The target was a putative pterin-4-alpha-carbinolamine dehydratase from Sphaerotilus.

Target sequence: MQHQDLLDPDALRLALAELPLWTLDTERGTLTRRLRFASFAEAFGFMAEIALHAERHDHHPEWFNVYNRVDVAWTSHDVQGVSARDVVMARLCDAAAARRLQTPAP

Starting minibinder sequence: REELLEFMREAATEEAEELVEIFESLFEDYPDIFDDDLLEYLQKALKKRPKNGKLSQQDFAKAFAEALSARSGKGKWKWRFAN

All structures and binding outcomes here were predicted by computer, and none was measured.

The first candidate carried the binder mutations Y30L, R80W and F81Q. Y30 had rested on target L52 and R56. In the binder's strand, R80 had touched target F64 and made backbone hydrogen bonds with target W63 and N65, while F81 lay against N65. The predicted verdict on binding was neutral, so the starting design remained the running best. L30 touched target L52 and H53, W80 reached target F44, M47, A51 and W63, and Q81 took over the F64 contact and the N65 backbone bond. The strand seemed to have shifted its pairing without net gain.

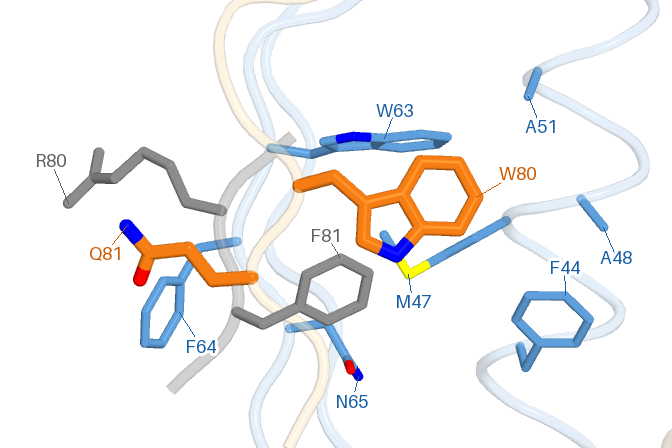
Binder mutations R80W and F81Q are shown with target F44, M47, W63, F64 and N65, with old side chains gray, new ones orange and target residues blue. These views use one predicted model apiece and draw its polar contacts as dashes; only those that persist from model to model count as bonds in the text.

Next came L19Y, R71L and W79V. Helical L19 had contacted target F40, A41 and F44, R71 had formed a salt bridge with target E55, and the loop residue W79 had covered target M47, A51 and W63. With these mutations, predicted affinity fell sharply, and the binder could not be placed reliably. Tyrosine may have crowded its site, leucine could not keep a salt bridge, and valine offered far less surface than tryptophan, but their effects could not be separated.

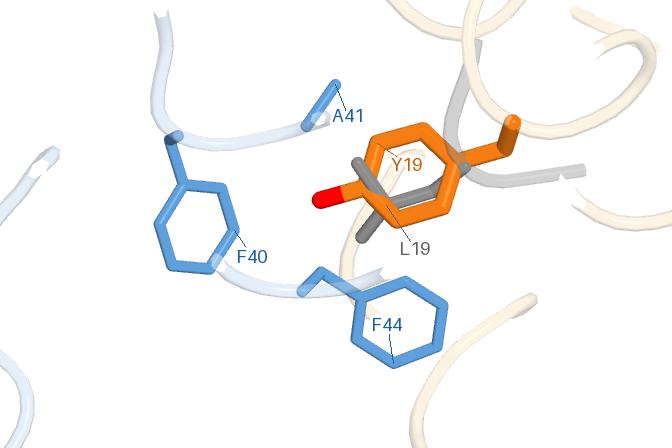
Binder mutation L19Y is shown beside target F40, A41 and F44.

Q57M and A82Y changed a helix residue that touched target F40 and a strand residue that touched target F64 and V66 and paired with the backbone of N65. Modelled binding afterward was about the same. M57 kept the F40 contact, and Y82 added a backbone bond to target Y67, but binder K78 and R80 lost theirs to target W63. Pairing gained at one end of the strand may have been paid for at the other.

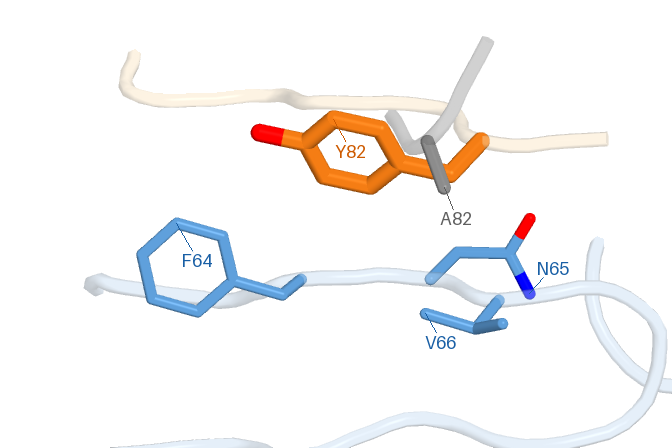
Binder mutation A82Y is shown with target F64, N65 and V66.

Another candidate combined Y30L, in the loop over target L52 and R56, with L68F, at a helix position touching target E55. The computed verdict was unfavorable. L30 retained only L52, while F68 spread across target A51, L52 and E55. Binder I22 lost target F44, and binder L26 lost target L52. Since Y30L had also appeared in a neutral candidate, the bulky F68 was the likelier cause, perhaps by displacing the neighboring helix.

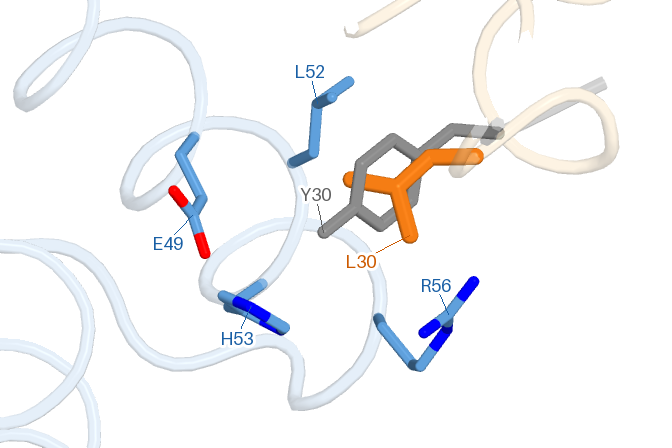
Binder mutation Y30L is shown among target E49, L52, H53 and R56.

K76S and W77Y altered the loop before the strand. K76 had formed a salt bridge with target D58 and touched H60. W77 had lain across target A51, A54, E55, H60, P61 and W63, with a hydrogen bond to E55. Predicted affinity held roughly steady. S76 made no lasting contact, and Y77 covered less surface but hydrogen-bonded to target E55 and H60. These bonds, with new ones from binder Y30 to target E49 and H53, may have offset the losses.

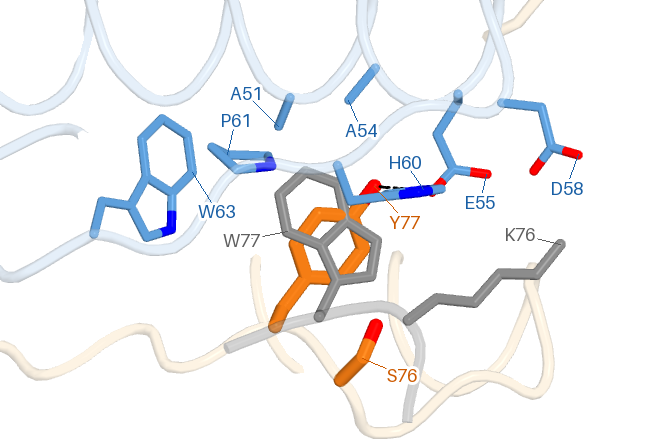
Binder mutations W77Y and K76S are shown with target A51, E55, D58, H60, P61 and W63.

L19K, K76Q and A82W replaced the leucine on target F40, A41 and F44, the lysine paired with target D58, and the alanine on target F64 and V66. Binding was predicted to be far weaker, and no trustworthy arrangement emerged. Other candidates had tolerated losing K76 or gaining a ring at position 82, so suspicion fell mostly on K19, which brought a charge to a hydrophobic patch.

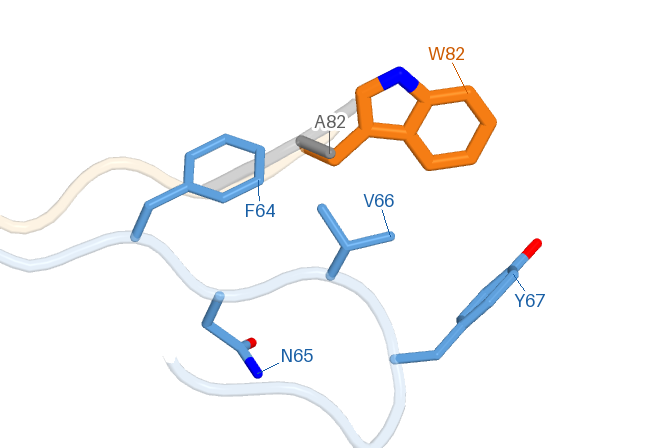
Binder mutation A82W is shown near target F64, N65, V66 and Y67.

S72A removed a hydroxyl that bonded to target E55, and R80Y changed the strand residue lying on target F64 and paired with W63 and N65. In prediction, the result was neutral. A72 only grazed E55, and binder K78 lost its salt bridge to target E62. Y80 touched target E62 and F64 and kept the backbone bonds, which need no particular side chain and probably explained the tolerance at this position.

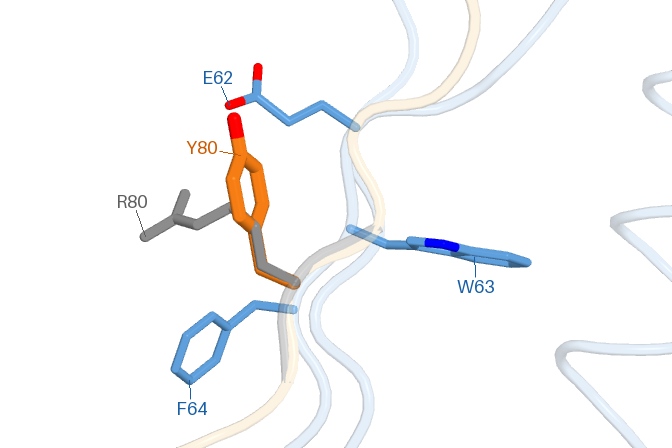
Binder mutation R80Y is shown with target E62, W63 and F64.

A82F and N83M changed the binder's tail, where A82 had touched target F64 and V66 and bonded to the N65 backbone, and N83 had made no stable contact. Predicted affinity rose, and this candidate became the running best, carrying both mutations forward. F82 kept the old contacts and added a backbone bond to target Y67, although the backbone bonds to target W63 were lost. M83 reached target F40, and binder Y30 gained a hydrogen bond to target H53. The neutral A82Y candidate had made a similar trade, so methionine covering the hydrophobic F40 was a plausible advantage, though neither mutation was tested alone.

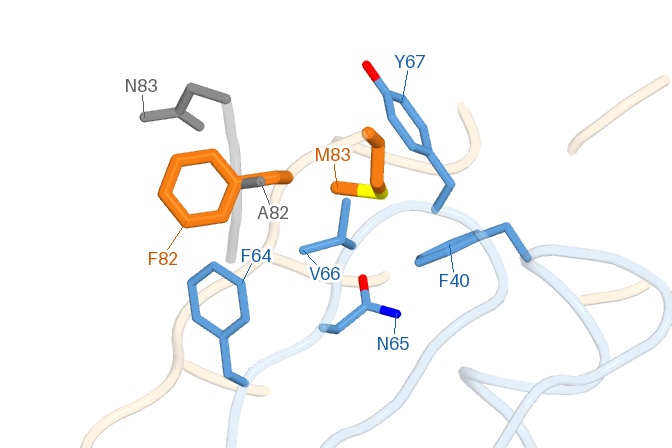
Binder mutations A82F and N83M are shown with target F40, F64, N65, V66 and Y67.

On this new background came D32S, A61L and M83Q. D32 had formed a salt bridge with target R56, helical A61 had sat against target F40 and F44, and M83 had touched F40. Computed binding was weaker. Neither S32 nor Q83 held on to the target, L61 reached only the same partners as alanine, and binder Y30 lost target H53 and R56. The backbone bonds to target W63 returned, but apparently did not make up for the lost charge pair and hydrophobic contact.

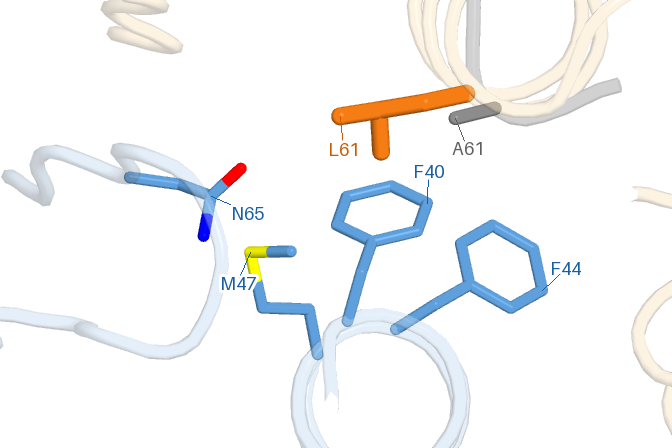
Binder mutation A61L is shown with target F40, F44, M47 and N65.

E18S, L26F and A61E all fell in the binder's helices. E18 had touched target A41 near the like-charged E42, L26 had rested on target A48 and L52, and A61 had faced target F40 and F44. The predicted verdict was strongly unfavorable, with no dependable binding geometry. Burying glutamate against phenylalanines would be costly, and F26 may have been too large, though neither explanation was isolated.

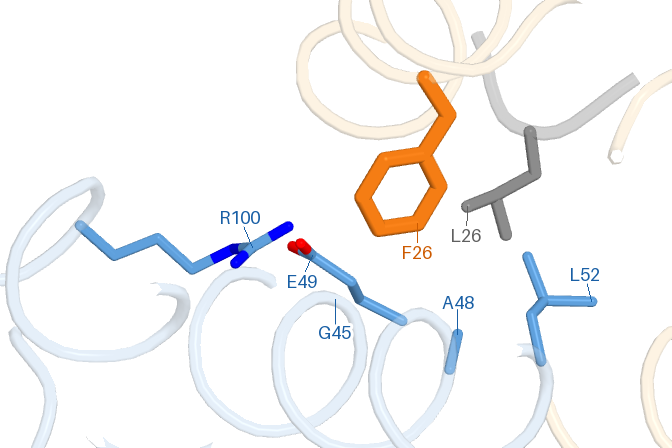
Binder mutation L26F is shown with target G45, A48, E49 and L52.

L26V, F64M and W79V again changed the leucine on target A48 and L52 and the tryptophan on target M47, A51 and W63, along with the binder's helical F64, which spanned target F44, A48, A51 and L52. Modelled affinity dropped steeply, and the binder's position was left uncertain. All the replacements were hydrophobic but smaller or slimmer, suggesting that this surface needed side chains that filled it.

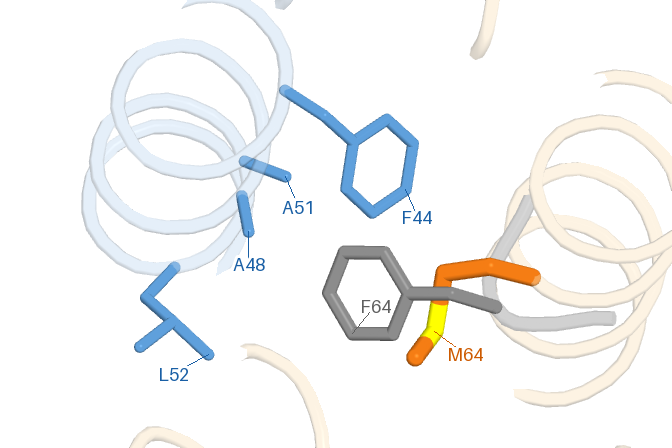
Binder mutation F64M is shown against target F44, A48, A51 and L52.

The following candidate carried R1M, K62L and K78R. The binder's terminal R1 and helical K62 had no sustained target contact, and the loop residue K78 only brushed target W63. Binding was predicted to be far stronger, and all three mutations passed into the new running best. M1 and L62 still stayed clear of the target, and R78 only brushed W63, so the contacts did not explain the gain. An effect on the binder's own fold was possible but unproven.

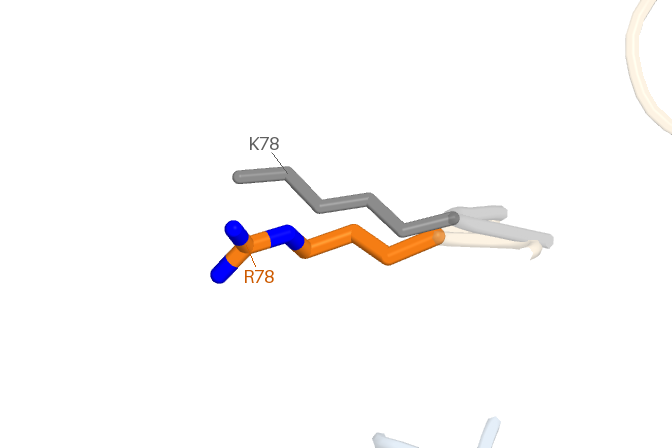
Binder mutation K78R is shown, with no target residue close enough to be drawn.

E18R reversed the charge of the residue touching target A41 near E42. It came with R80L and F82Y, at strand positions that lay on target F64 and paired with the N65 backbone, with F82 also reaching V66 and Y67. The computed verdict was neutral. R18 formed a salt bridge with target E42 but approached the like-charged target R100, perhaps trading one repulsion for another. L80 and Y82 preserved the backbone pairing, although Y82 lost contact with target F64.

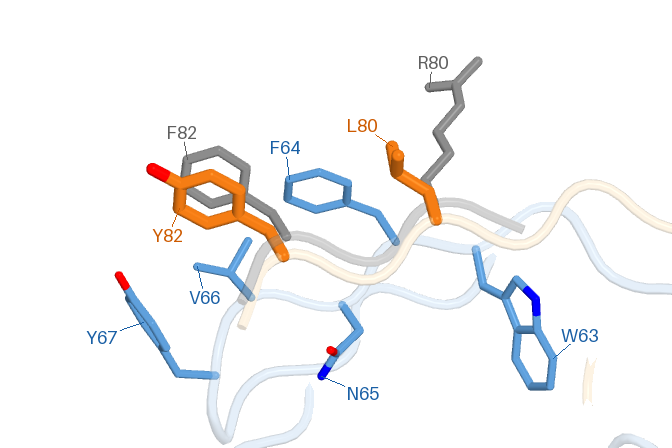
Binder mutations F82Y and R80L are shown along target W63, F64, N65, V66 and Y67.

D32K, I33R and R80S changed the aspartate paired with target R56, the loop isoleucine on target L52, E55 and R56, and the strand arginine on target F64 and N65. Predicted affinity fell a long way, and the binder shifted on the target. K32 made no lasting contact, R33 left L52 and formed a salt bridge with target D58, and binder I22 lost target F44 and G45. S80 kept the old contacts, so the likelier trouble was placing positive charges near target R56 while giving up hydrophobic packing.

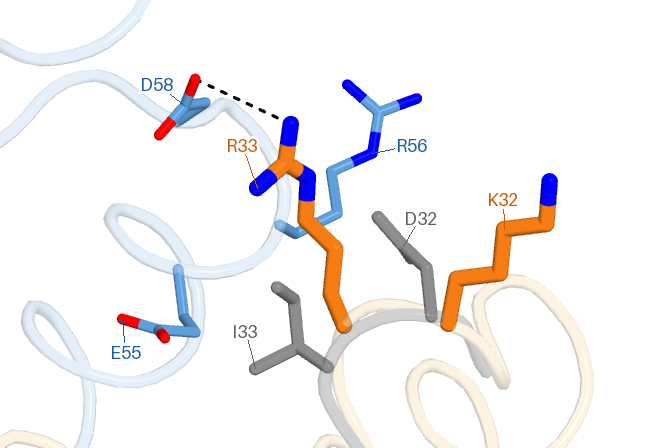
Binder mutations I33R and D32K are shown with target E55, R56 and D58, with the old binder laid onto the new pose.

I22N, W79F and F81M replaced a helical isoleucine on target F44 and G45, the tryptophan on target M47, A51 and W63, and the strand phenylalanine on target F40, M47 and N65. Expected binding was much weaker. N22 hydrogen-bonded to the backbone of target A41 but left F44, F79 retained only W63, and M81 exchanged F40 for F44. The new hydrogen bond was probably a poor substitute for the lost hydrophobic coverage.

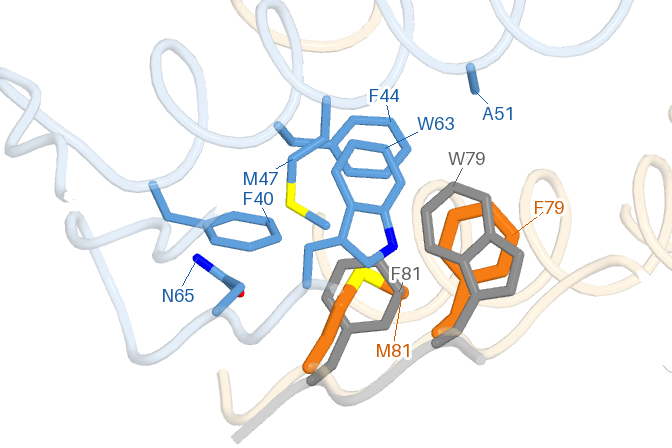
Binder mutations F81M and W79F are shown with target F40, F44, M47, A51, W63 and N65.

L19P, F64R and L68F altered the binder's helical leucine on target A41 and F44, its phenylalanine on target F44, A48, A51 and L52, and its leucine by target E55. The predicted verdict was heavily unfavorable, and no convincing complex formed in the model. Proline could have broken the helix, arginine brought charge to a nonpolar surface, and F68 may have added crowding.

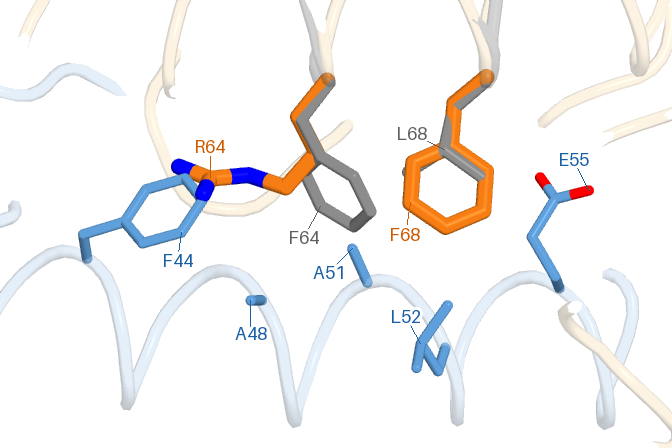
Binder mutations F64R and L68F are shown with target F44, A48, A51, L52 and E55, with the variant laid onto the earlier design's pose.

The best design overall carried R1M, K62L, K78R, A82F and N83M. It was predicted to bind far more strongly than the start, with a confidently modelled interface.

Final sequence: MEELLEFMREAATEEAEELVEIFESLFEDYPDIFDDDLLEYLQKALKKRPKNGKLSQQDFALAFAEALSARSGKGKWRWRFFM

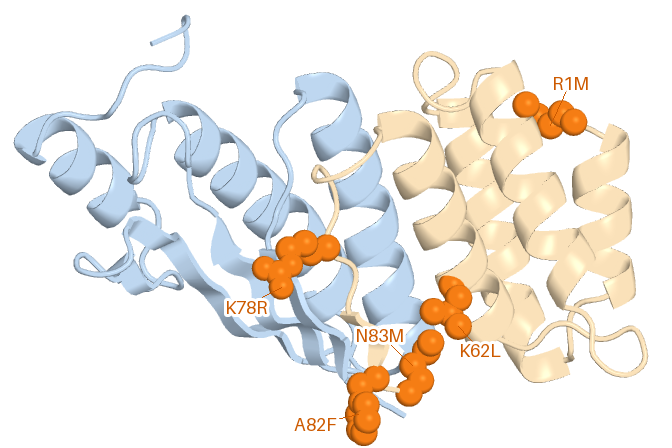
The whole final complex is shown with the target pale blue, the binder pale orange and the side chains that differ from the start as orange spheres.

The predictions favored a binder that covered the target's hydrophobic helical face, from F40 and F44 through M47, A48 and A51 to L52. Binder L19, I22, F23, L26, I33, F34, A61, F64 and W79 supplied well-fitted nonpolar side chains there, with a small one at position 61 and large aromatics at 64 and 79. At the rim, the favored design paired binder D32 with target R56 and binder R71 with target E55, while aromatics at 30 and 77 offered both packing and hydrogen bonds.

The predictions also favored a strand paired with target N65 and Y67, with an aromatic at binder position 82 and hydrophobic residues at 81 and 83 reaching target F40. Binder positions 72, 76 and 80 appeared tolerant, and M1, L62 and R78 were favored together for reasons the contacts left open. The changes to avoid, all inferred from combined mutations, were charged or polar groups or proline on the hydrophobic face, a smaller side chain at 79, extra bulk at 19, 26 or 68, and positive charge beside target R56.